# Reshaping a minibinder for a 4'-phosphopantetheinyl transferase

The target is a 4'-phosphopantetheinyl transferase superfamily protein from Nonomuraea.

Target sequence: MNVLMGVDALQPDRVERAMARWGAAYSAKVCSEAELSEWGSLPGGVAACLAVKECLIKAVGGRTYPFDWHGLSAGGPACPAARDLLEDAGRAFGAATGAGTTRLTGCAVPARGLRGAALWGHSGDHIVAMAVLVEEGTC

Starting binder: EIKIEIDTDEKGEVKEASIMKYDKDKESLSLSARFDSEFPDAKKIIKLVFQEFLEHLQEIQEEKEKQ

Folding the sequences together gives this model.
């Protein structure tokens, strides 16, 4: 089974400035309606969703063109095989940043037949995310 | 620019160059990796790569605080 992995850290202030400038148009460009429902009410949730999607881009080797954020999925139930691969990393993240600050979510790159799991949380002034993708049939 | 290479030739696989690059303009750090989950220590490798990433991020954050 092939495993693809990406890790990203970003400052939410950058995303907050984009949202202040462009409003709901920015959020809708990055997030689907389902993702806005899941992430939009969380403090820094759009930034976290973006960080997970950046992990997916890195895991698959870069953007495809024309690029569409909605071709990447963040949220929903995690693929169990991918979740299991992240168990030790999740514990290490919680230990480094504080218990209860780490979140786990599902993710996917449907055009590639990939599904997975992602961790995210805060480390200092950054949102840190890590995603693991496996072949969809493994889930 | 920092590179982390994981070379796995168990079952004939070869893994992935990873680039850990700090982008001063975006103040972001990123890394990618690819390997076979059938490799016996896949969970351990994922953890170690992530810990290395966090260590480098903390170093960058500490350096910024001194400026």
């Amino acid at each position: 089974m092939n495993v693809l992995m990406g890790v990203d850290a970003l400052q939410p202030d950058r995303v907050e400035r984009a949202m202040a400038r462009w409003g709901a148009a920015y959020s809708a460009k990055v997030c689907s309606e389902a993702e806005l429902s899941e992430w939009g009410s969380l403090p820094g949730g759009v930034a976290a969703c973006l960080a997970v999607k950046e992990c997916l881009i890195k895991a698959v080797g870069g953007r495809t063109y024309p690029f569409d954020w909605h071709g990447l999925s963040a949220g929903g139930p995690a693929c169990p095989a991918a979740r299991d691969l992240l168990e030790d990393a999740g514990r290490a993240f919680g230990a480094a940043t504080g218990a209860g600050t780490t979140r786990l979510t599902g993710c996917a790159v449907p055009a590639r037949g990939l599904r997975g799991a992602a961790l995210w949380g805060h480390s200092g002034d950054h949102i840190v995310a890590m995603a693991v993708l496996v072949e969809e049939g493994t889930c | 620019e920092i590179k982390i290479e994981i070379d796995t030739d168990e079952k004939g696989e070869v893994k992935e160059a990873s680039i850990m690059k700090y982008d001063k303009d975006k103040e972001s750090l990123s890394l990618s990796a690819r390997f076979d989950s059938e490799f016996p220590d896949a969970k351990k490798i994922i953890k170690l790569v992530f810990q290395e990433f966090l260590e480098h991020l903390q170093e960058i954050q500490e350096e910024k605080e001194k400026q």

All structures and effects on binding here are a prediction model's estimates, presumably reasonable but never measured.

## The pairing strand and the helix

The first design makes R34V in the binder strand that pairs with the target, where Arg34 rests against target Leu4. According to the structural model, binding is essentially unaffected, and the starting binder remains the working design. Val34 only grazes target Val3, which suggests that the Leu4 contact is dispensable.

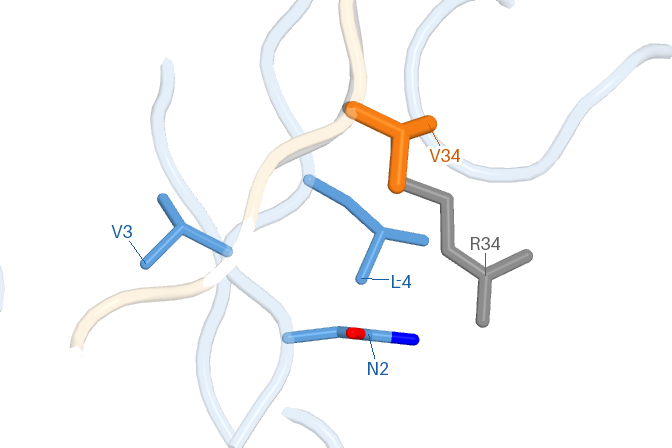
R34V beside target Asn2, Val3 and Leu4, with the old side chain gray, the new one orange and target residues blue. Only one of the repeated predictions is pictured each time, with dashes for its possible hydrogen bonds; the description keeps to bonds found in a majority of the models.

Next, R34M is paired with F53I in the binder's helix, where Phe53 covers target Val7, Asp8 and Ala9. The model says the pair weakens the interface, and it is dropped. The binder cannot be placed reliably, so no new contacts explain the result. Since position 34 tolerates valine, losing the Phe53 ring is the likelier cause.

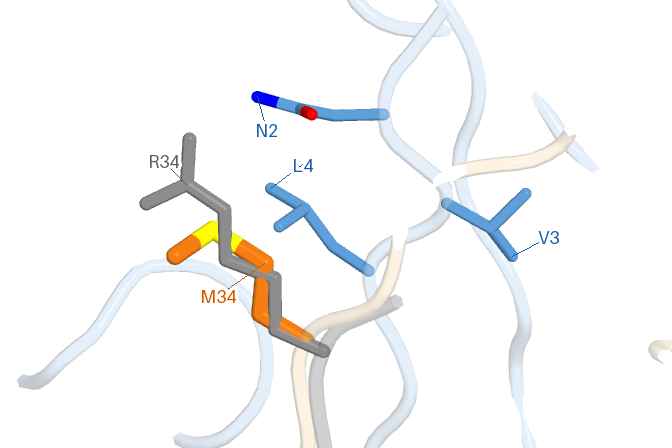
R34M with target Asn2, Val3 and Leu4.

F39E replaces a helix residue that has no consistent contact with the target. The variant shows improved predicted binding and becomes the working design. Glu39 leans on target Leu85, despite the like charge of target Asp84 nearby. Binder Phe50 trades target Ala89 for Ala92, and binder Leu54 reaches target Ala96, so the benefit may come from a resettled helix.

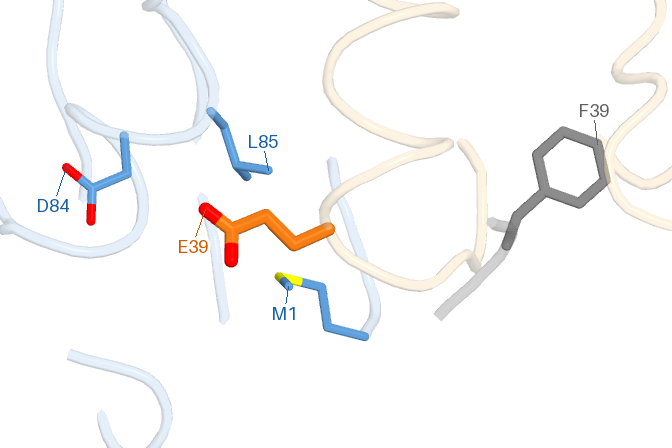
F39E with target Met1, Asp84 and Leu85, the old binder overlaid on the new pose.

The next design combines D25H, L29F, E38M and F50W. Binder Asp25 has no stable partner, Leu29 pairs its backbone with target Ala9, Glu38 brushes target Met1, and Phe50 sits among target Val7, Ala92, Phe93 and Met130. In short, the prediction is far worse, and none is kept. Trp50 touches target Phe93, Val128 and Met130 but misses Val7 and Ala92, while binder Glu39 leaves target Leu85. Tryptophan may be too bulky here, though the other substitutions could share the blame.

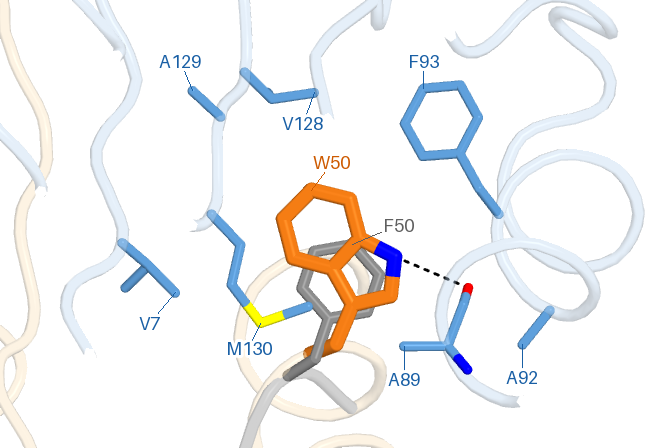
F50W amid target residues including Val7, Ala92, Phe93 and Met130.

K43R alters a helix lysine that lies against target Leu85 and forms a salt bridge with Glu87. The substitution is about neutral for predicted affinity and is set aside. Arg43 retains both contacts and adds a salt bridge to target Asp88, perhaps worth little because water competes for surface charges.

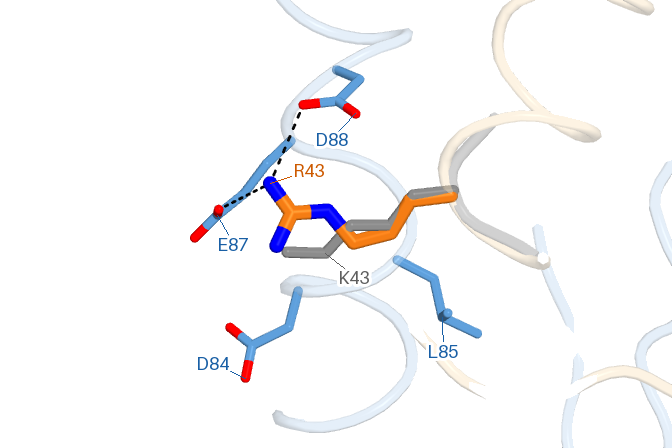
K43R with target Asp84, Leu85, Glu87 and Asp88.

## The ends of the interface and the core between them

E27F and A33Y both change the strand. Binder Glu27 makes a backbone hydrogen bond to target His126, while Ala33 pairs with and nestles against target Met5. According to the structural model, the substitutions decrease binding, and both are discarded. Phe27 only skims target Ala9 and His126, Tyr33 only skims target Val3, and binder Asp36 and Ser37 lose their hydrogen bonds to target Met1. The large rings may be lifting the strand away.

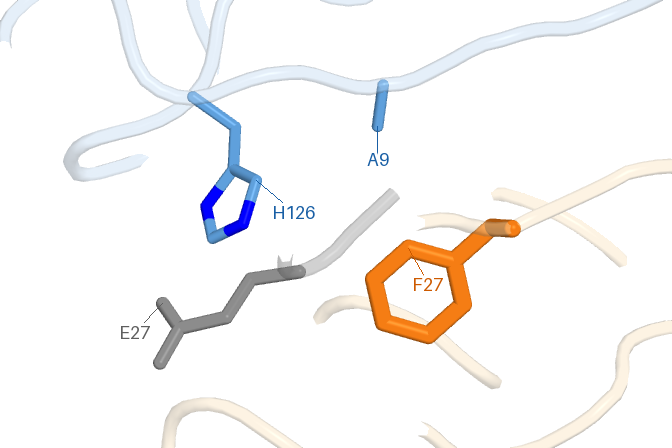
E27F with target Ala9 and His126, the old binder overlaid on the new pose.

D36E, E39S, F50G and K64M come together. Binder Asp36 bonds to the backbone of target Met1, Glu39 touches target Leu85, Phe50 fills the hydrophobic patch around target Phe93, and Lys64 forms a salt bridge with target Asp125. The model says this set weakens the interface, so the working design stands. Glu36 meets target Asn2, but the other new residues make only glancing contact. Emptying the patch is a plausible cost, though its effect is not isolated.

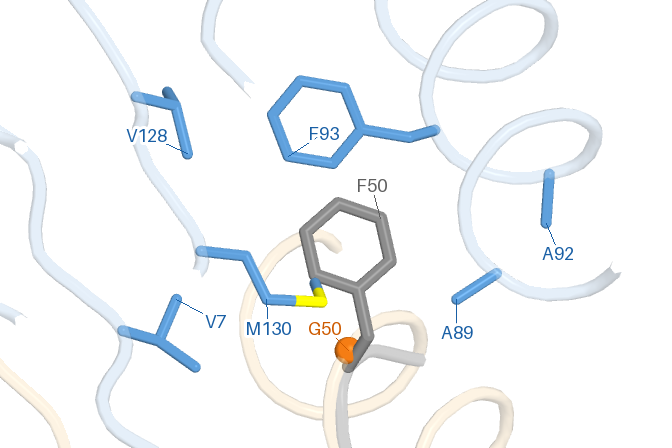
F50G amid target residues including Val7, Ala92, Phe93 and Met130.

F35M and Q61R act at opposite ends of the interface. Binder Phe35 pairs with and lies against target Val3, and Gln61 hydrogen-bonds to target His126 and the backbone of Ser123. The variant shows improved computed binding, and both substitutions join the working design. Met35 preserves the Val3 contacts, while Arg61 keeps the glutamine's bonds, presses against target Ser123 and bonds to its side chain. Arginine's reach may explain the gain, but Met35 could contribute.

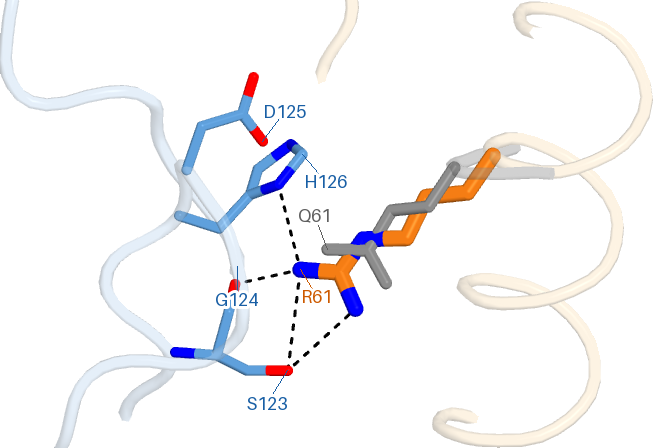
Q61R with target Ser123, Gly124, Asp125 and His126.

## The middle of the strand and helix

A33L enlarges the binder alanine that sits against target Met5. In a word, the prediction is worse, so alanine stays. Leu33 holds the same contacts, but binder Ile46, Phe50 and Leu54 lose target Val132, Ala92 and Ala96, respectively. Extra bulk on the strand probably nudges the helix out of place.

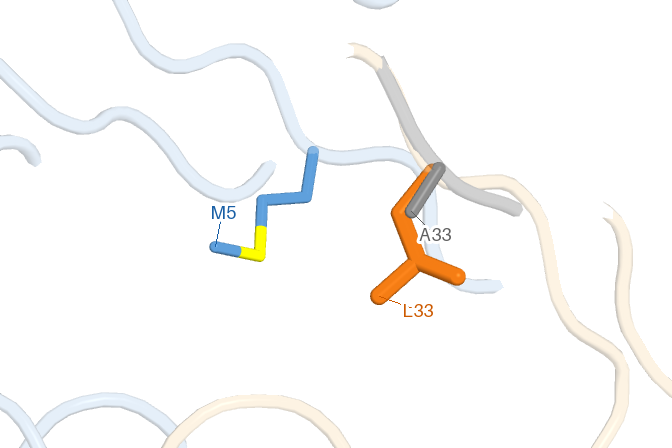
A33L with target Met5.

F50Y and L54Y place tyrosines where binder Phe50 meets the hydrophobic patch and Leu54 meets target Ala96. The substitutions reduce predicted affinity and are left behind. Tyr54 still touches Ala96, and Tyr50 keeps target Ala92, Phe93 and Met130 but loses Val7. Polar hydroxyl groups may be a poor match for this greasy surface.

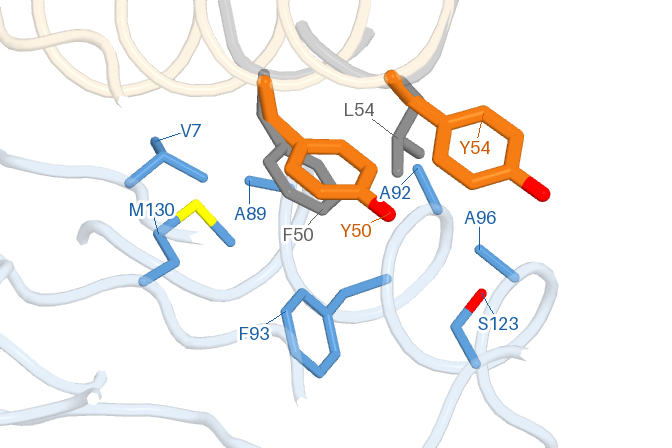
F50Y and L54Y with target residues including Val7, Phe93, Ala96 and Met130.

S32V changes a strand serine lying against target Lys58. According to the structural model, it decreases binding, and serine is retained. Val32 still touches Lys58, so the contacts offer little explanation, though a small polar group may suit that neighbor better.

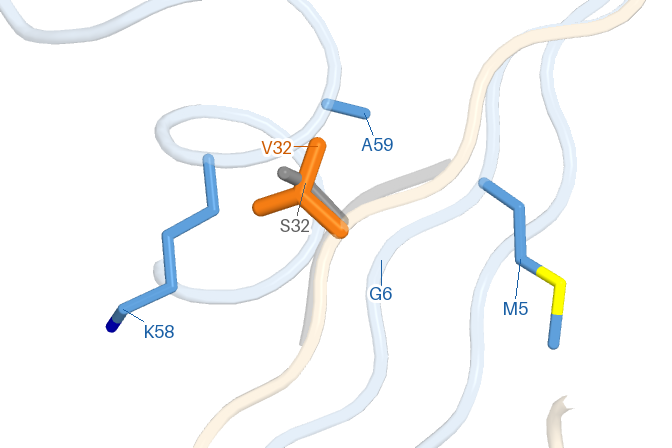
S32V with target Met5, Gly6, Lys58 and Ala59.

## The flanks and the strand's length

The next design carries S28E, K43R, K47L and V49L. Binder Ser28 grazes target Ala9, Lys43 engages target Leu85 and Glu87, Lys47 lies along target Asp88 and Ala89, and Val49 touches target Met5. The model says the combination strengthens the interface, and all four enter the working design.

Glu28 forms a salt bridge with target Lys58, despite sitting near the target's acidic Asp8 and Glu54. Arg43 bridges to target Glu87 and Asp88, Leu47 retains the Asp88 contact, and binder Leu31 joins Leu49 against target Met5. Charge pairing and fuller packing may both help. Since K43R alone is neutral, it is unlikely to be the sole cause.

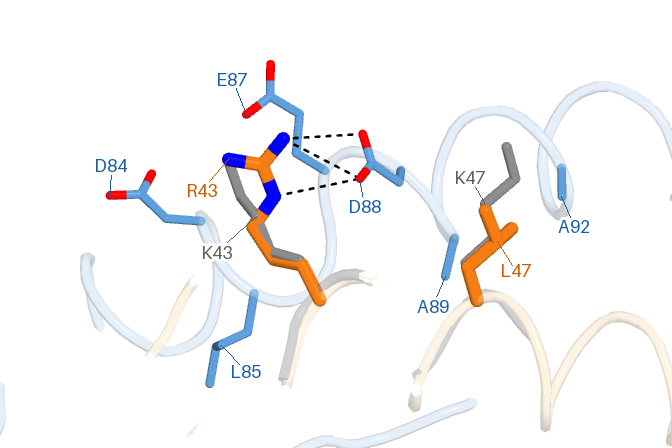
K43R and K47L with target residues including Asp84, Leu85, Glu87 and Asp88.

E27N and S37A alter the strand's ends, where binder Glu27 now hydrogen-bonds to target Gln11 and Ser37 pairs with target Met1. The variant shows essentially unchanged predicted binding and is not adopted. Asn27 keeps the Gln11 bond and adds a backbone bond to target His126. Ala37 still pairs with Met1, presumably because that bond needs only the backbone.

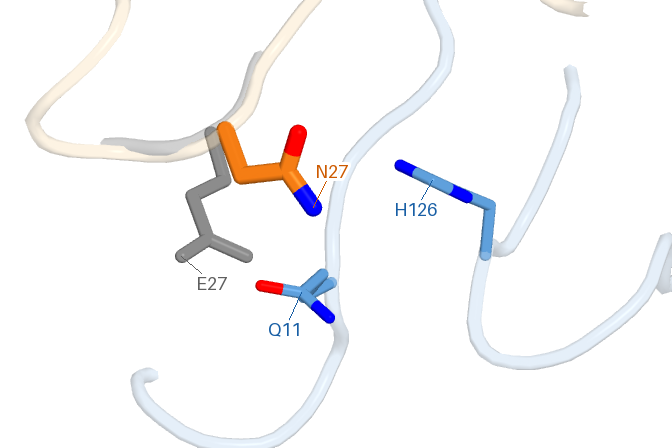
E27N with target Gln11 and His126.

L29H and A33L change binder residues whose backbones pair with target Ala9 and Met5, respectively. Put briefly, the prediction is far worse, and neither is kept. Both pairings survive, but binder Glu27, Leu31 and Phe50 lose contacts with target Gln11, Met5 and Ala92, respectively. The drop exceeds that of A33L alone in the earlier working design, hinting that histidine adds its own cost.

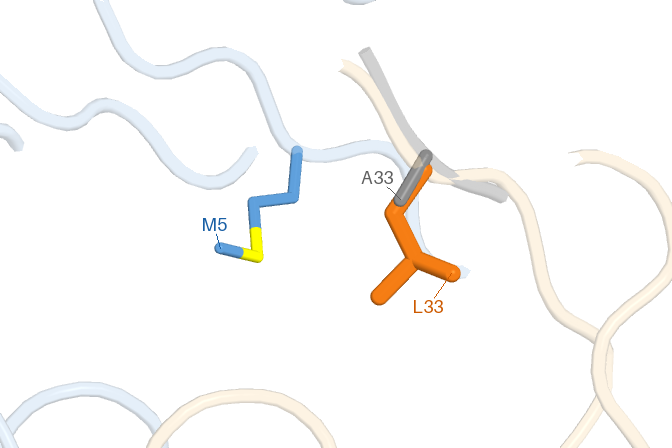
A33L beside target Met5.

H56Q replaces a helix histidine with no lasting target contact. The substitution is neutral for expected affinity and is not carried forward. Gln56 finds no regular partner either, which likely explains the indifference.

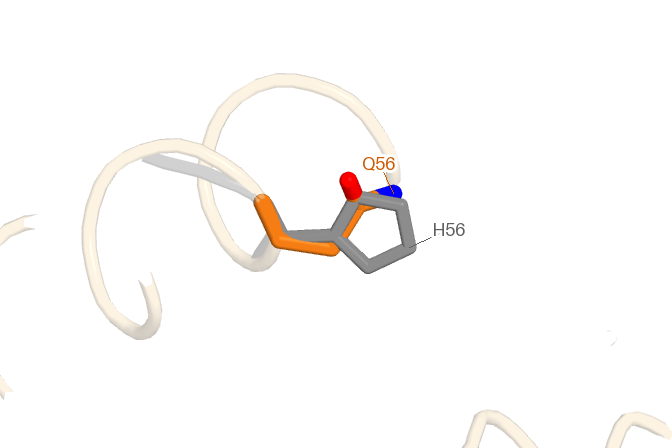
H56Q, with no target residue near enough to draw.

D36I changes a strand aspartate that now only brushes target Met1 and Asn2. According to the structural model, binding is about the same, so aspartate stays. Ile36 makes equally faint contact, suggesting that this side chain matters little.

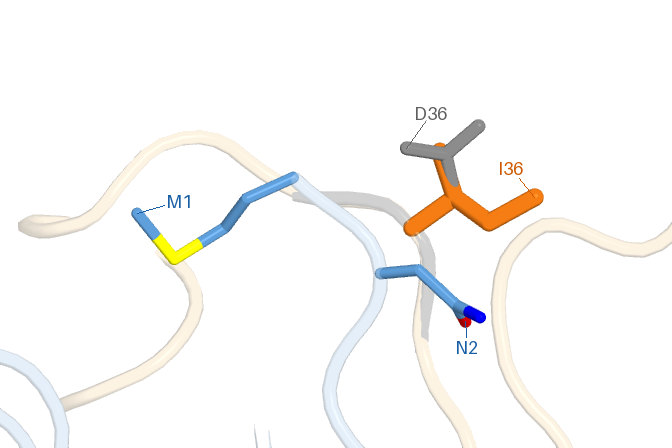
D36I with target Met1 and Asn2.

## The whole interface

The best design overall carries S28E, F35M, F39E, K43R, K47L, V49L and Q61R. Its interface is modelled with confidence, and it is predicted to bind far better than the starting binder.

Final binder: EIKIEIDTDEKGEVKEASIMKYDKDKEELSLSARMDSEEPDARKIILLLFQEFLEHLQEIREEKEKQ

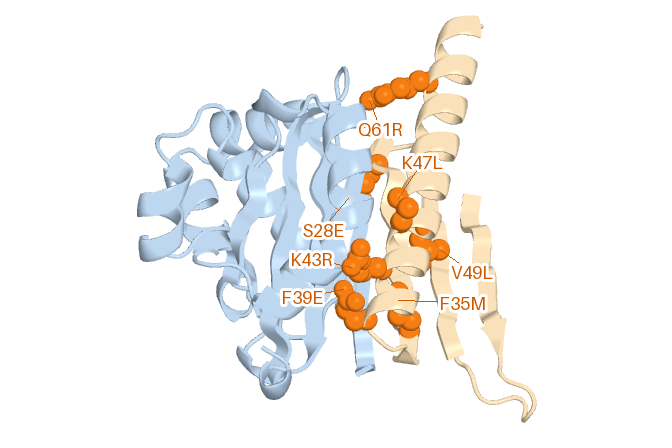
The final complex, with the target pale blue, the binder pale orange and side chains that differ from the start as orange spheres.

The predictions favor a binder strand whose positions 29, 31, 33, 35 and 37 pair by backbone with target Ala9, Val7, Met5, Val3 and Met1. Small side chains suit its middle: serine at 32 and alanine at 33. Alongside it, they favor a hydrophobic helix face of Ile46, Leu49, Phe50, Phe53, Leu54 and Leu57, with Phe50 seated among target Val7, Ala92, Phe93 and Met130.

Around that core, the favored binder places Glu39 against target Leu85, Glu28 by target Lys58, Arg43 by target Glu87 and Asp88, and Arg61 by target Ser123 and His126. Of these, only Glu39 shows a predicted benefit on its own. Binder positions 34, 36 and 56 look tolerant.

The predictions argue against added bulk at binder positions 32 and 33. Less certainly, because those substitutions come in groups, they also disfavor rings at 29 and replacing the phenylalanines at 50 and 53.